The target was the DRBM domain of the double-stranded RNA-binding protein Staufen homolog from Aplysia californica.

Target sequence: TPMCLINELARFNKMSHQYTLVDEQGPAHKKTFYVKLKLGDEEYSASGESIKKAQHAAAAIALVETKC

Starting nanobody, numbered sequentially along the chain: QVQLVESGGGLVQPGGSLRLSCVASGFSFDDDDNGLMGWFRQAPGKEREGLSRINLGFDAITSYSDSVKGRFTISRDNAKNTVYLQMNSLKPEDTAVYYCARLSSISLTPRLADYWGQGTQVTVSS

This is the structural model for those sequences.
């Protein structure tokens, strides 16, 4: 999965990675969650209809865009 | 019936450490993709304040208030339905009753907590 791959990439490059849950919007049964992934000095943001989906999306963006 | 039971409080000297536990029953951490648990505290004469939250989903995301960031660590063990708060470098101002809560929001606002534990006393005194 993208999250597993980000974990392995961070370990391989001896760098930190951290997800932050920065916002939620919408009614209780239809919330959108906003997540930020910090990968070393890089940051990637995404949203999703669950916290897990938002994390997954941020990781997927990072895999495409990372300079590692 | 949802119940949250805190333990691990006590008397400790400044600079010391304590680890709080919160055992939940009536729901399973593994069954709530958007579930959130938090730690709060209330010192005498003050309003209850949020300290930290953790989501219950597969990969944990944590958040901390500025007052405890760097000193406190929230964690969980879903197999034990338990949330923990590791408190290091304790100060007299950390003296309070500490509460575990299940949250309906990422906000650490007490009014947005669905369920509360009964609390555990932490006293930091020289």
């Amino acid at each position: 999965t993208p999250m597993c791959l980000i974990n392995e990439l961070a370990r391989f490059n001896k760098m930190s990675h951290q997800y932050t849950l920065v916002d939620e919007q919408g009614p209780a049964h239809k919330k959108t969650f906003y997540v930020k992934l910090k990968l070393g000095d890089e940051e990637y943001s995404a949203s999703g209809e669950s916290i897990k989906k938002a994390q997954h999306a941020a990781a997927a963006i990072a895999l495409v865009e990372t300079k590692c | 019936q949802v119940q949250l039971v805190e333990s691990g409080g006590g008397l400790v000297q400044p600079g010391g450490s304590l680890r709080l536990s919160c055992v939940a029953s009536g729901f399973s951490f593994d069954d709530d993709d958007n579930g959130l648990m938090g730690w709060f505290r209330q010192a005498p004469g003050k309003e209850r304040e949020g300290l930290s939250r953790i989501n219950l989903g597969f990969d944990a995301i944590t958040s901390y208030s500025d007052s405890v960031k760097g000193r406190f660590t929230i964690s969980r063990d879903n197999a034990k339905n338990t949330v923990y708060l590791q408190m290091n470098s304790l100060k007299p101002e950390d003296t309070a009753v500490y509460y575990c809560a299940r949250l309906s929001s990422i906000s650490l606002t007490p009014r947005l907590a669905d369920y509360w534990g009964q609390g555990t006393q932490v006293t930091v005194s020289s």

All structures and binding outcomes here were computed predictions, not measurements.

The first variant combined I61V in the binder's CDR2 with I106S in CDR3. I61 had rested against target Y19, T20, L21 and Q55, while I106 had touched target L21, D23 and E24, its backbone hydrogen-bonding to E24. The model said the pair weakened the interface. No reliable bound arrangement emerged. Both swaps removed nonpolar surface, a plausible cost, but their effects could not be separated.

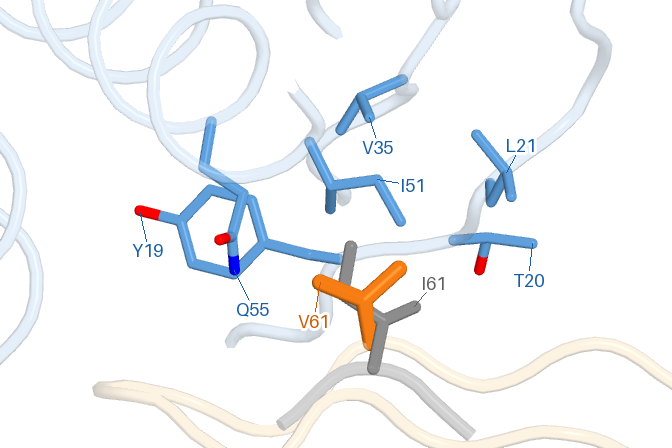
I61V, with the old side chain in gray, the new one in orange, and target Y19, T20, L21, V35, I51 and Q55 in blue. In every panel, a dashed line is a polar contact in that particular model; a bond that most other predictions lack is treated as absent in the text.

Next came N34S in CDR1 with D59G in CDR2. Binder N34 had touched target F33 and S50 and hydrogen-bonded to the I51 backbone. Binder D59 had touched target M3 and bonded through its backbone to Q55. Predicted binding improved greatly, and this variant became the parent.

Both hydrogen bonds and the F33 contact survived, while the S50 and M3 contacts went. Binder D33 now lay against target K52 and formed backbone-to-backbone hydrogen bonds with I51 and K52. Smaller residues may have let CDR1 settle closer, though neither swap could be credited alone.

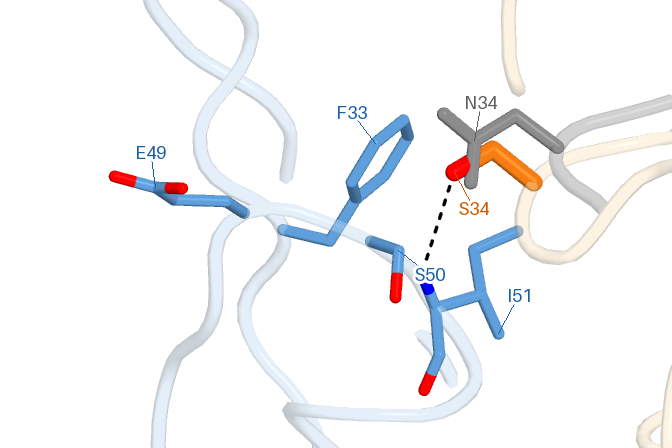
N34S beside target F33, E49, S50 and I51.

F58G removed a CDR2 ring that had leaned on target M3 and C4. The binder was predicted to be tighter than the parent, and the swap was carried forward. G58 only grazed target K52 and Q55, so the contacts did not explain the gain. Perhaps the loop fitted more easily without a bulky ring.

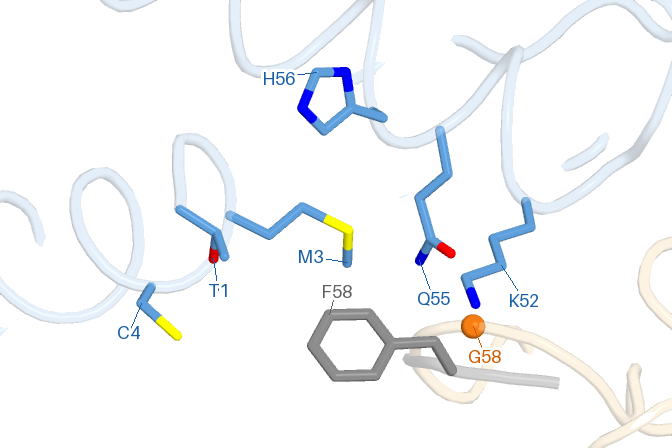
F58G among target M3, C4, K52 and Q55.

I61D put a carboxylate where the binder's isoleucine had met target Y19, T20, L21 and Q55. Carrying it, the binder was expected to attach far less firmly. D61 kept only T20 and L21, and binder R53 lost its hydrogen bond to the target L21 backbone, although binder S34 picked up target S50. Burying a charge against this largely nonpolar patch was probably costly.

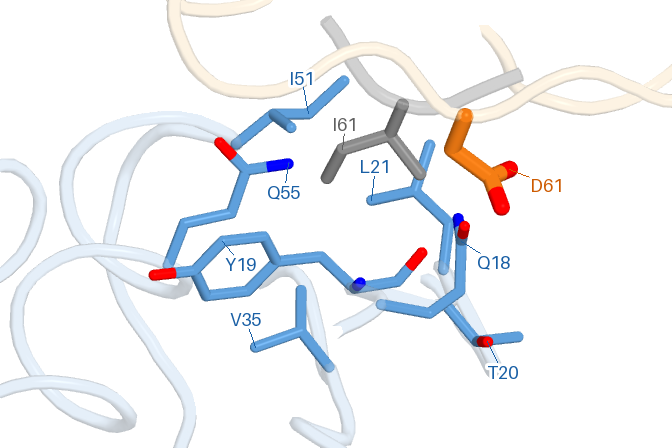
I61D facing target Y19, T20, L21 and Q55.

S34N and I106P were tried together. Binder S34 had touched target F33 and bonded to the I51 backbone, and binder I106 had lain along target L21, D23 and E24. According to the model, the interface became much weaker. The binder could not be placed with confidence. Proline lacks the backbone NH that may have bonded to E24, and asparagine may have crowded CDR1, but either could have been responsible.

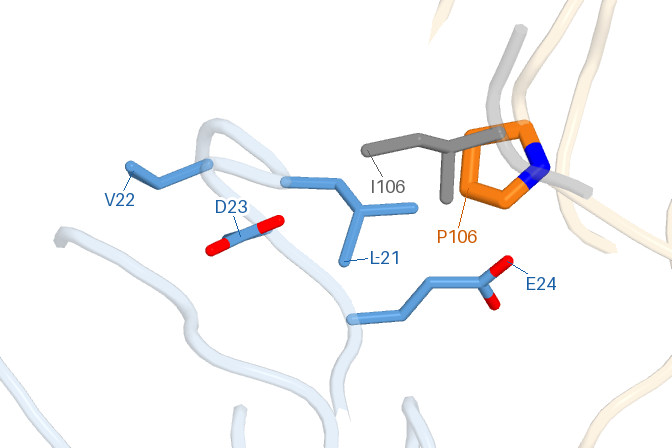
I106P alongside target L21, V22, D23 and E24.

S34G stripped away the binder side chain that had met target F33 and the I51 backbone. This swap worsened predicted binding sharply. G34 hardly reached F33. Binder D33 traded its backbone bonds with target I51 and K52 for a hydrogen bond to S50, and binder R53 let go of the target L21 backbone. The serine hydroxyl seemed to anchor CDR1 in a way that flexible glycine could not.

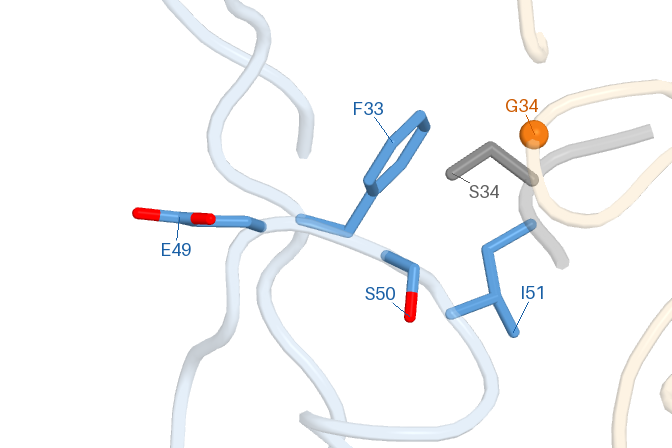
S34G near target F33, E49, S50 and I51.

S105Y placed an aromatic ring in CDR3, where serine had hydrogen-bonded to target E24. The computed outcome was a binder far looser than the parent. There was no trustworthy pose from which to read contacts. Tyrosine also has a hydroxyl but holds it much farther out, and the ring may have been too large for the site.

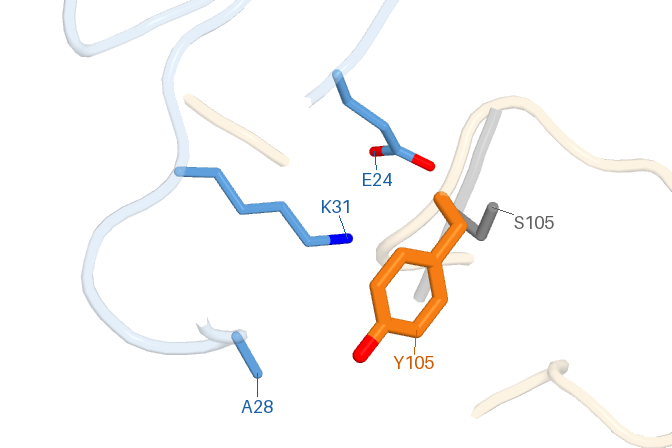
S105Y laid onto the parent's pose, with target E24, A28 and K31.

D33L changed the CDR1 residue that had rested on target K52 and paired with the backbones of I51 and K52. With leucine there, the binder was predicted to hold much less firmly. Its position on the target was left uncertain. Leucine could in principle make the same backbone bonds, so aspartate may have mattered by shaping the loop or by offering a negative charge near the lysine.

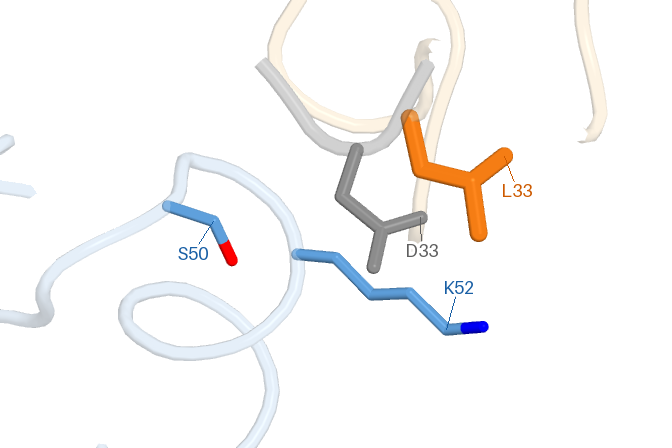
D33L laid onto the parent's pose, with target S50 and K52.

L36Q put a polar amide in place of a CDR1 leucine that had sat against target I51. The model said this weakened the interface greatly. Q36 only brushed I51, and binder D33 lost both its packing against target K52 and its backbone bonds to I51 and K52. The nonpolar contact probably helped hold the neighbouring loop against the target helix.

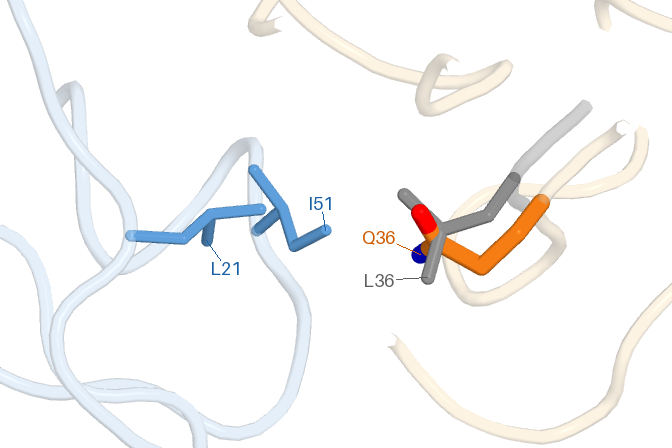
L36Q next to target L21 and I51.

I61V, now on its own, shortened the binder side chain that had spanned target Y19, T20, L21 and Q55. Modelled binding became much worse. V61 still met the strand residues Y19, T20 and L21 but no longer touched Q55 on the helix. Nonpolar character alone was apparently not enough, and the position seemed to need reach as well.

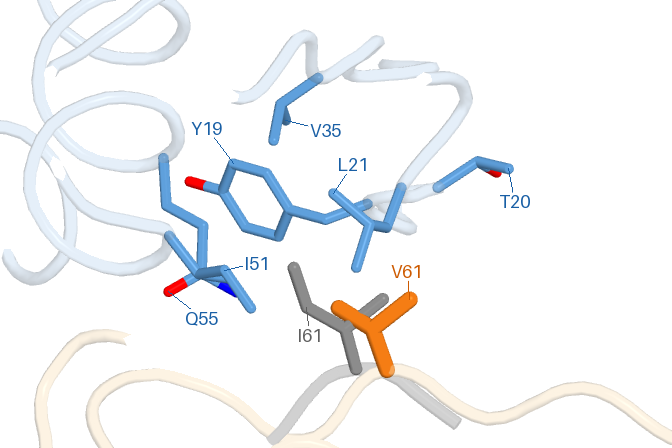
I61V with target Y19, T20, L21 and Q55.

I61M was paired with I106P. In the parent, I61 had contacted target Y19, T20, L21 and Q55, and I106 had contacted target L21, D23 and E24. The prediction was a far looser binder. M61 kept the isoleucine's partners and added target V35, whereas P106 lost D23 and the backbone bond to E24. The losses along that strand may have dominated, though this variant alone could not show it.

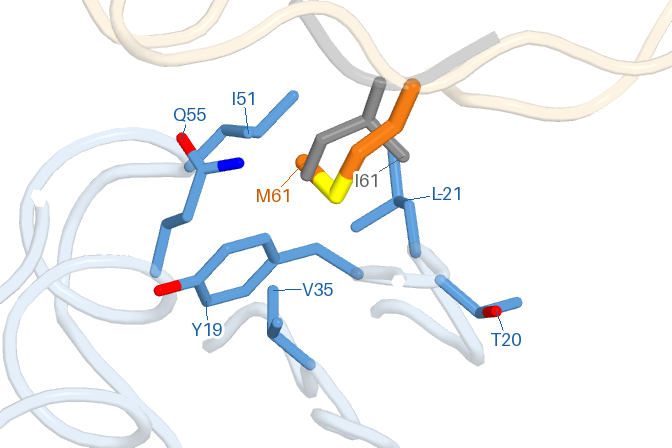
I61M amid target Y19, T20, L21, V35 and Q55.

Another variant joined L36I in CDR1 to R53V in CDR2. Binder L36 had touched target I51, and binder R53 had lain against target L21 and bonded to its backbone. Carrying both swaps, the binder was expected to attach much more weakly. I36 still touched I51, but V53 made no lasting contact and binder I106 slipped off target D23. Valine's short, nonpolar side chain was a plausible cause, although the altered branching at position 36 could also have contributed.

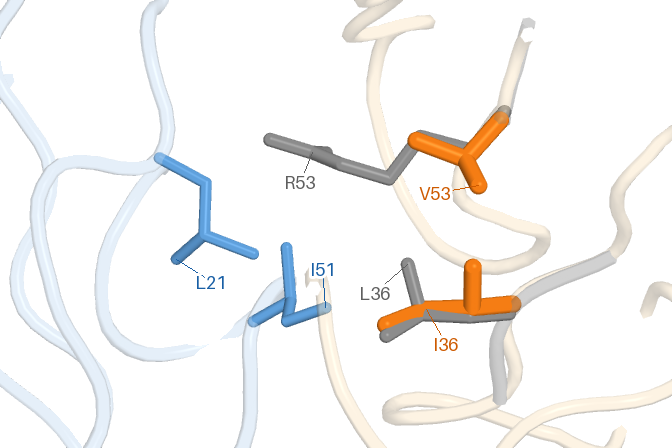
L36I and R53V with target L21 and I51.

S105R brought a long, positive side chain to the binder position that had hydrogen-bonded to target E24. The model indicated a weaker interface. R105 lay against E24 without that bond and came close to the like charge of target K31, while binder R53 lost its bond to the target L21 backbone. Repulsion may have offset any attraction to E24 and, as with tyrosine, a large residue seemed a poor substitute for serine.

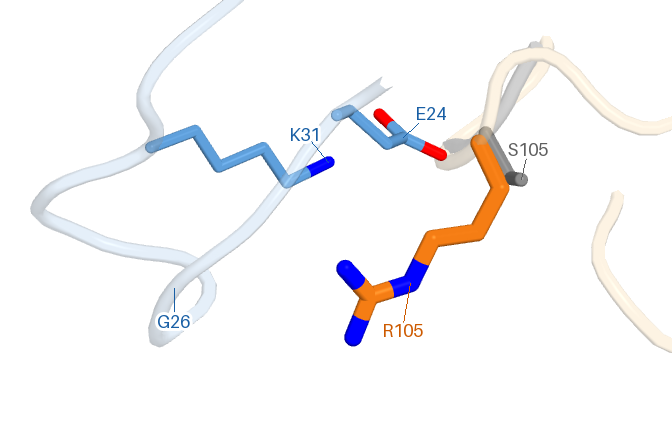
S105R near target E24, G26 and K31.

G58Y put a ring on the binder glycine that had only skimmed target K52 and Q55. Predicted binding worsened greatly. Y58 packed against target M3 and K52, so the decline came despite added contact. Together with the phenylalanine result, this suggested that an aromatic residue here cost more in loop fit than it returned in packing.

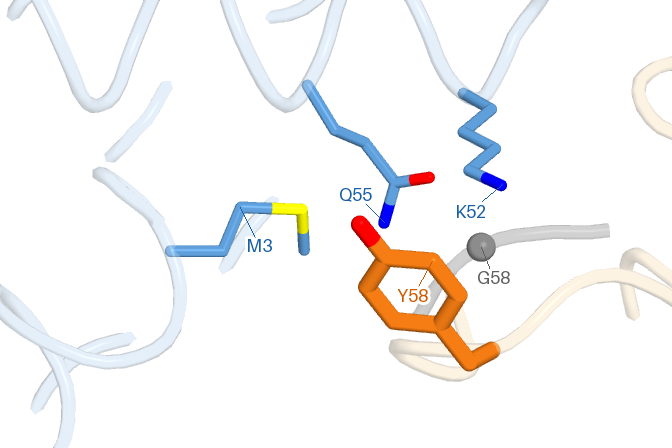
G58Y beside target M3, K52 and Q55.

I61M was then made alone, replacing the binder isoleucine that had touched target Y19, T20, L21 and Q55. This variant was computed to be tighter than the parent and took its place. M61 retained all those partners and also reached target V35, probably because its longer, unbranched chain filled the space between strands and helix more fully. The earlier I61M and I106P variant differed from this one only by the proline, which tied its poor showing to I106P.

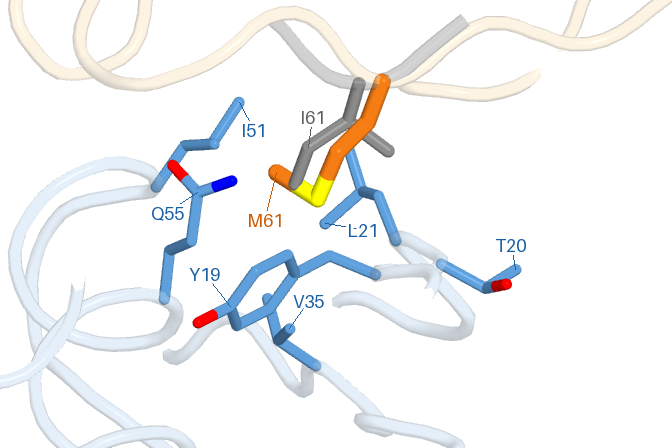
I61M with target Y19, T20, L21, V35 and Q55.

G59D was combined with I106P. Binder G59 had made a backbone hydrogen bond to target Q55, and binder I106 had made one to target E24 while touching L21, D23 and E24. With these swaps, the binder was predicted to attach far less firmly.

D59 kept the Q55 bond and touched target Y19, but P106 again lost D23 and the E24 bond. Binder S34 and R53 lost their bonds to the target I51 and L21 backbones, and binder M61 left target V35. Such scattered losses suggested that the whole binder had shifted. Proline was a likely contributor, and the share due to D59 remained unknown.

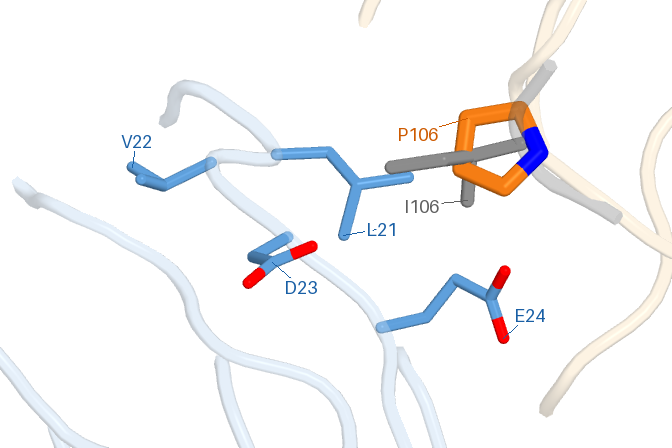
I106P against target L21, V22, D23 and E24.

The best design overall carried N34S, F58G, D59G and I61M. Its interface was modelled with confidence, and its predicted binding was far better than that of the start.

Final sequence: QVQLVESGGGLVQPGGSLRLSCVASGFSFDDDDSGLMGWFRQAPGKEREGLSRINLGGGAMTSYSDSVKGRFTISRDNAKNTVYLQMNSLKPEDTAVYYCARLSSISLTPRLADYWGQGTQVTVSS

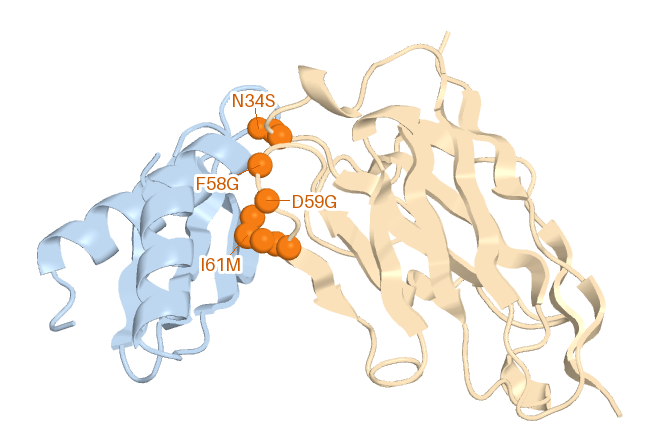
The final complex, with the target in pale blue, the binder in pale orange and the side chains that differ from the start as orange spheres.

The predictions favored a binder that combined nonpolar packing with hydrogen bonds to the target's exposed backbone. Binder position 61 did best with a long, flexible, nonpolar methionine reaching target Y19, T20, L21, V35 and Q55. Isoleucine at binder 106 covered target L21 and bonded through its backbone to E24, and leucine at binder 36 covered target I51. In CDR1, aspartate at 33 and a small hydroxyl at 34 suited the backbone around target I51 and K52. In CDR3, serine at 105 suited target E24. Glycine was preferred at binder 58, and at 59 it was favored in company with S34. Binder R53, N55 and S104 completed the interface at target L21, I51 and K31 respectively, though none was varied alone.

The predictions disfavored a shorter or negatively charged residue at binder 61, aromatic rings at 58, large side chains at 105 and proline at 106. They also went against leucine at 33, glycine at 34 and polar glutamine at 36. Extra contact was no guarantee of improvement, and variants that lost hydrogen bonds involving the backbone consistently fared worse in the model.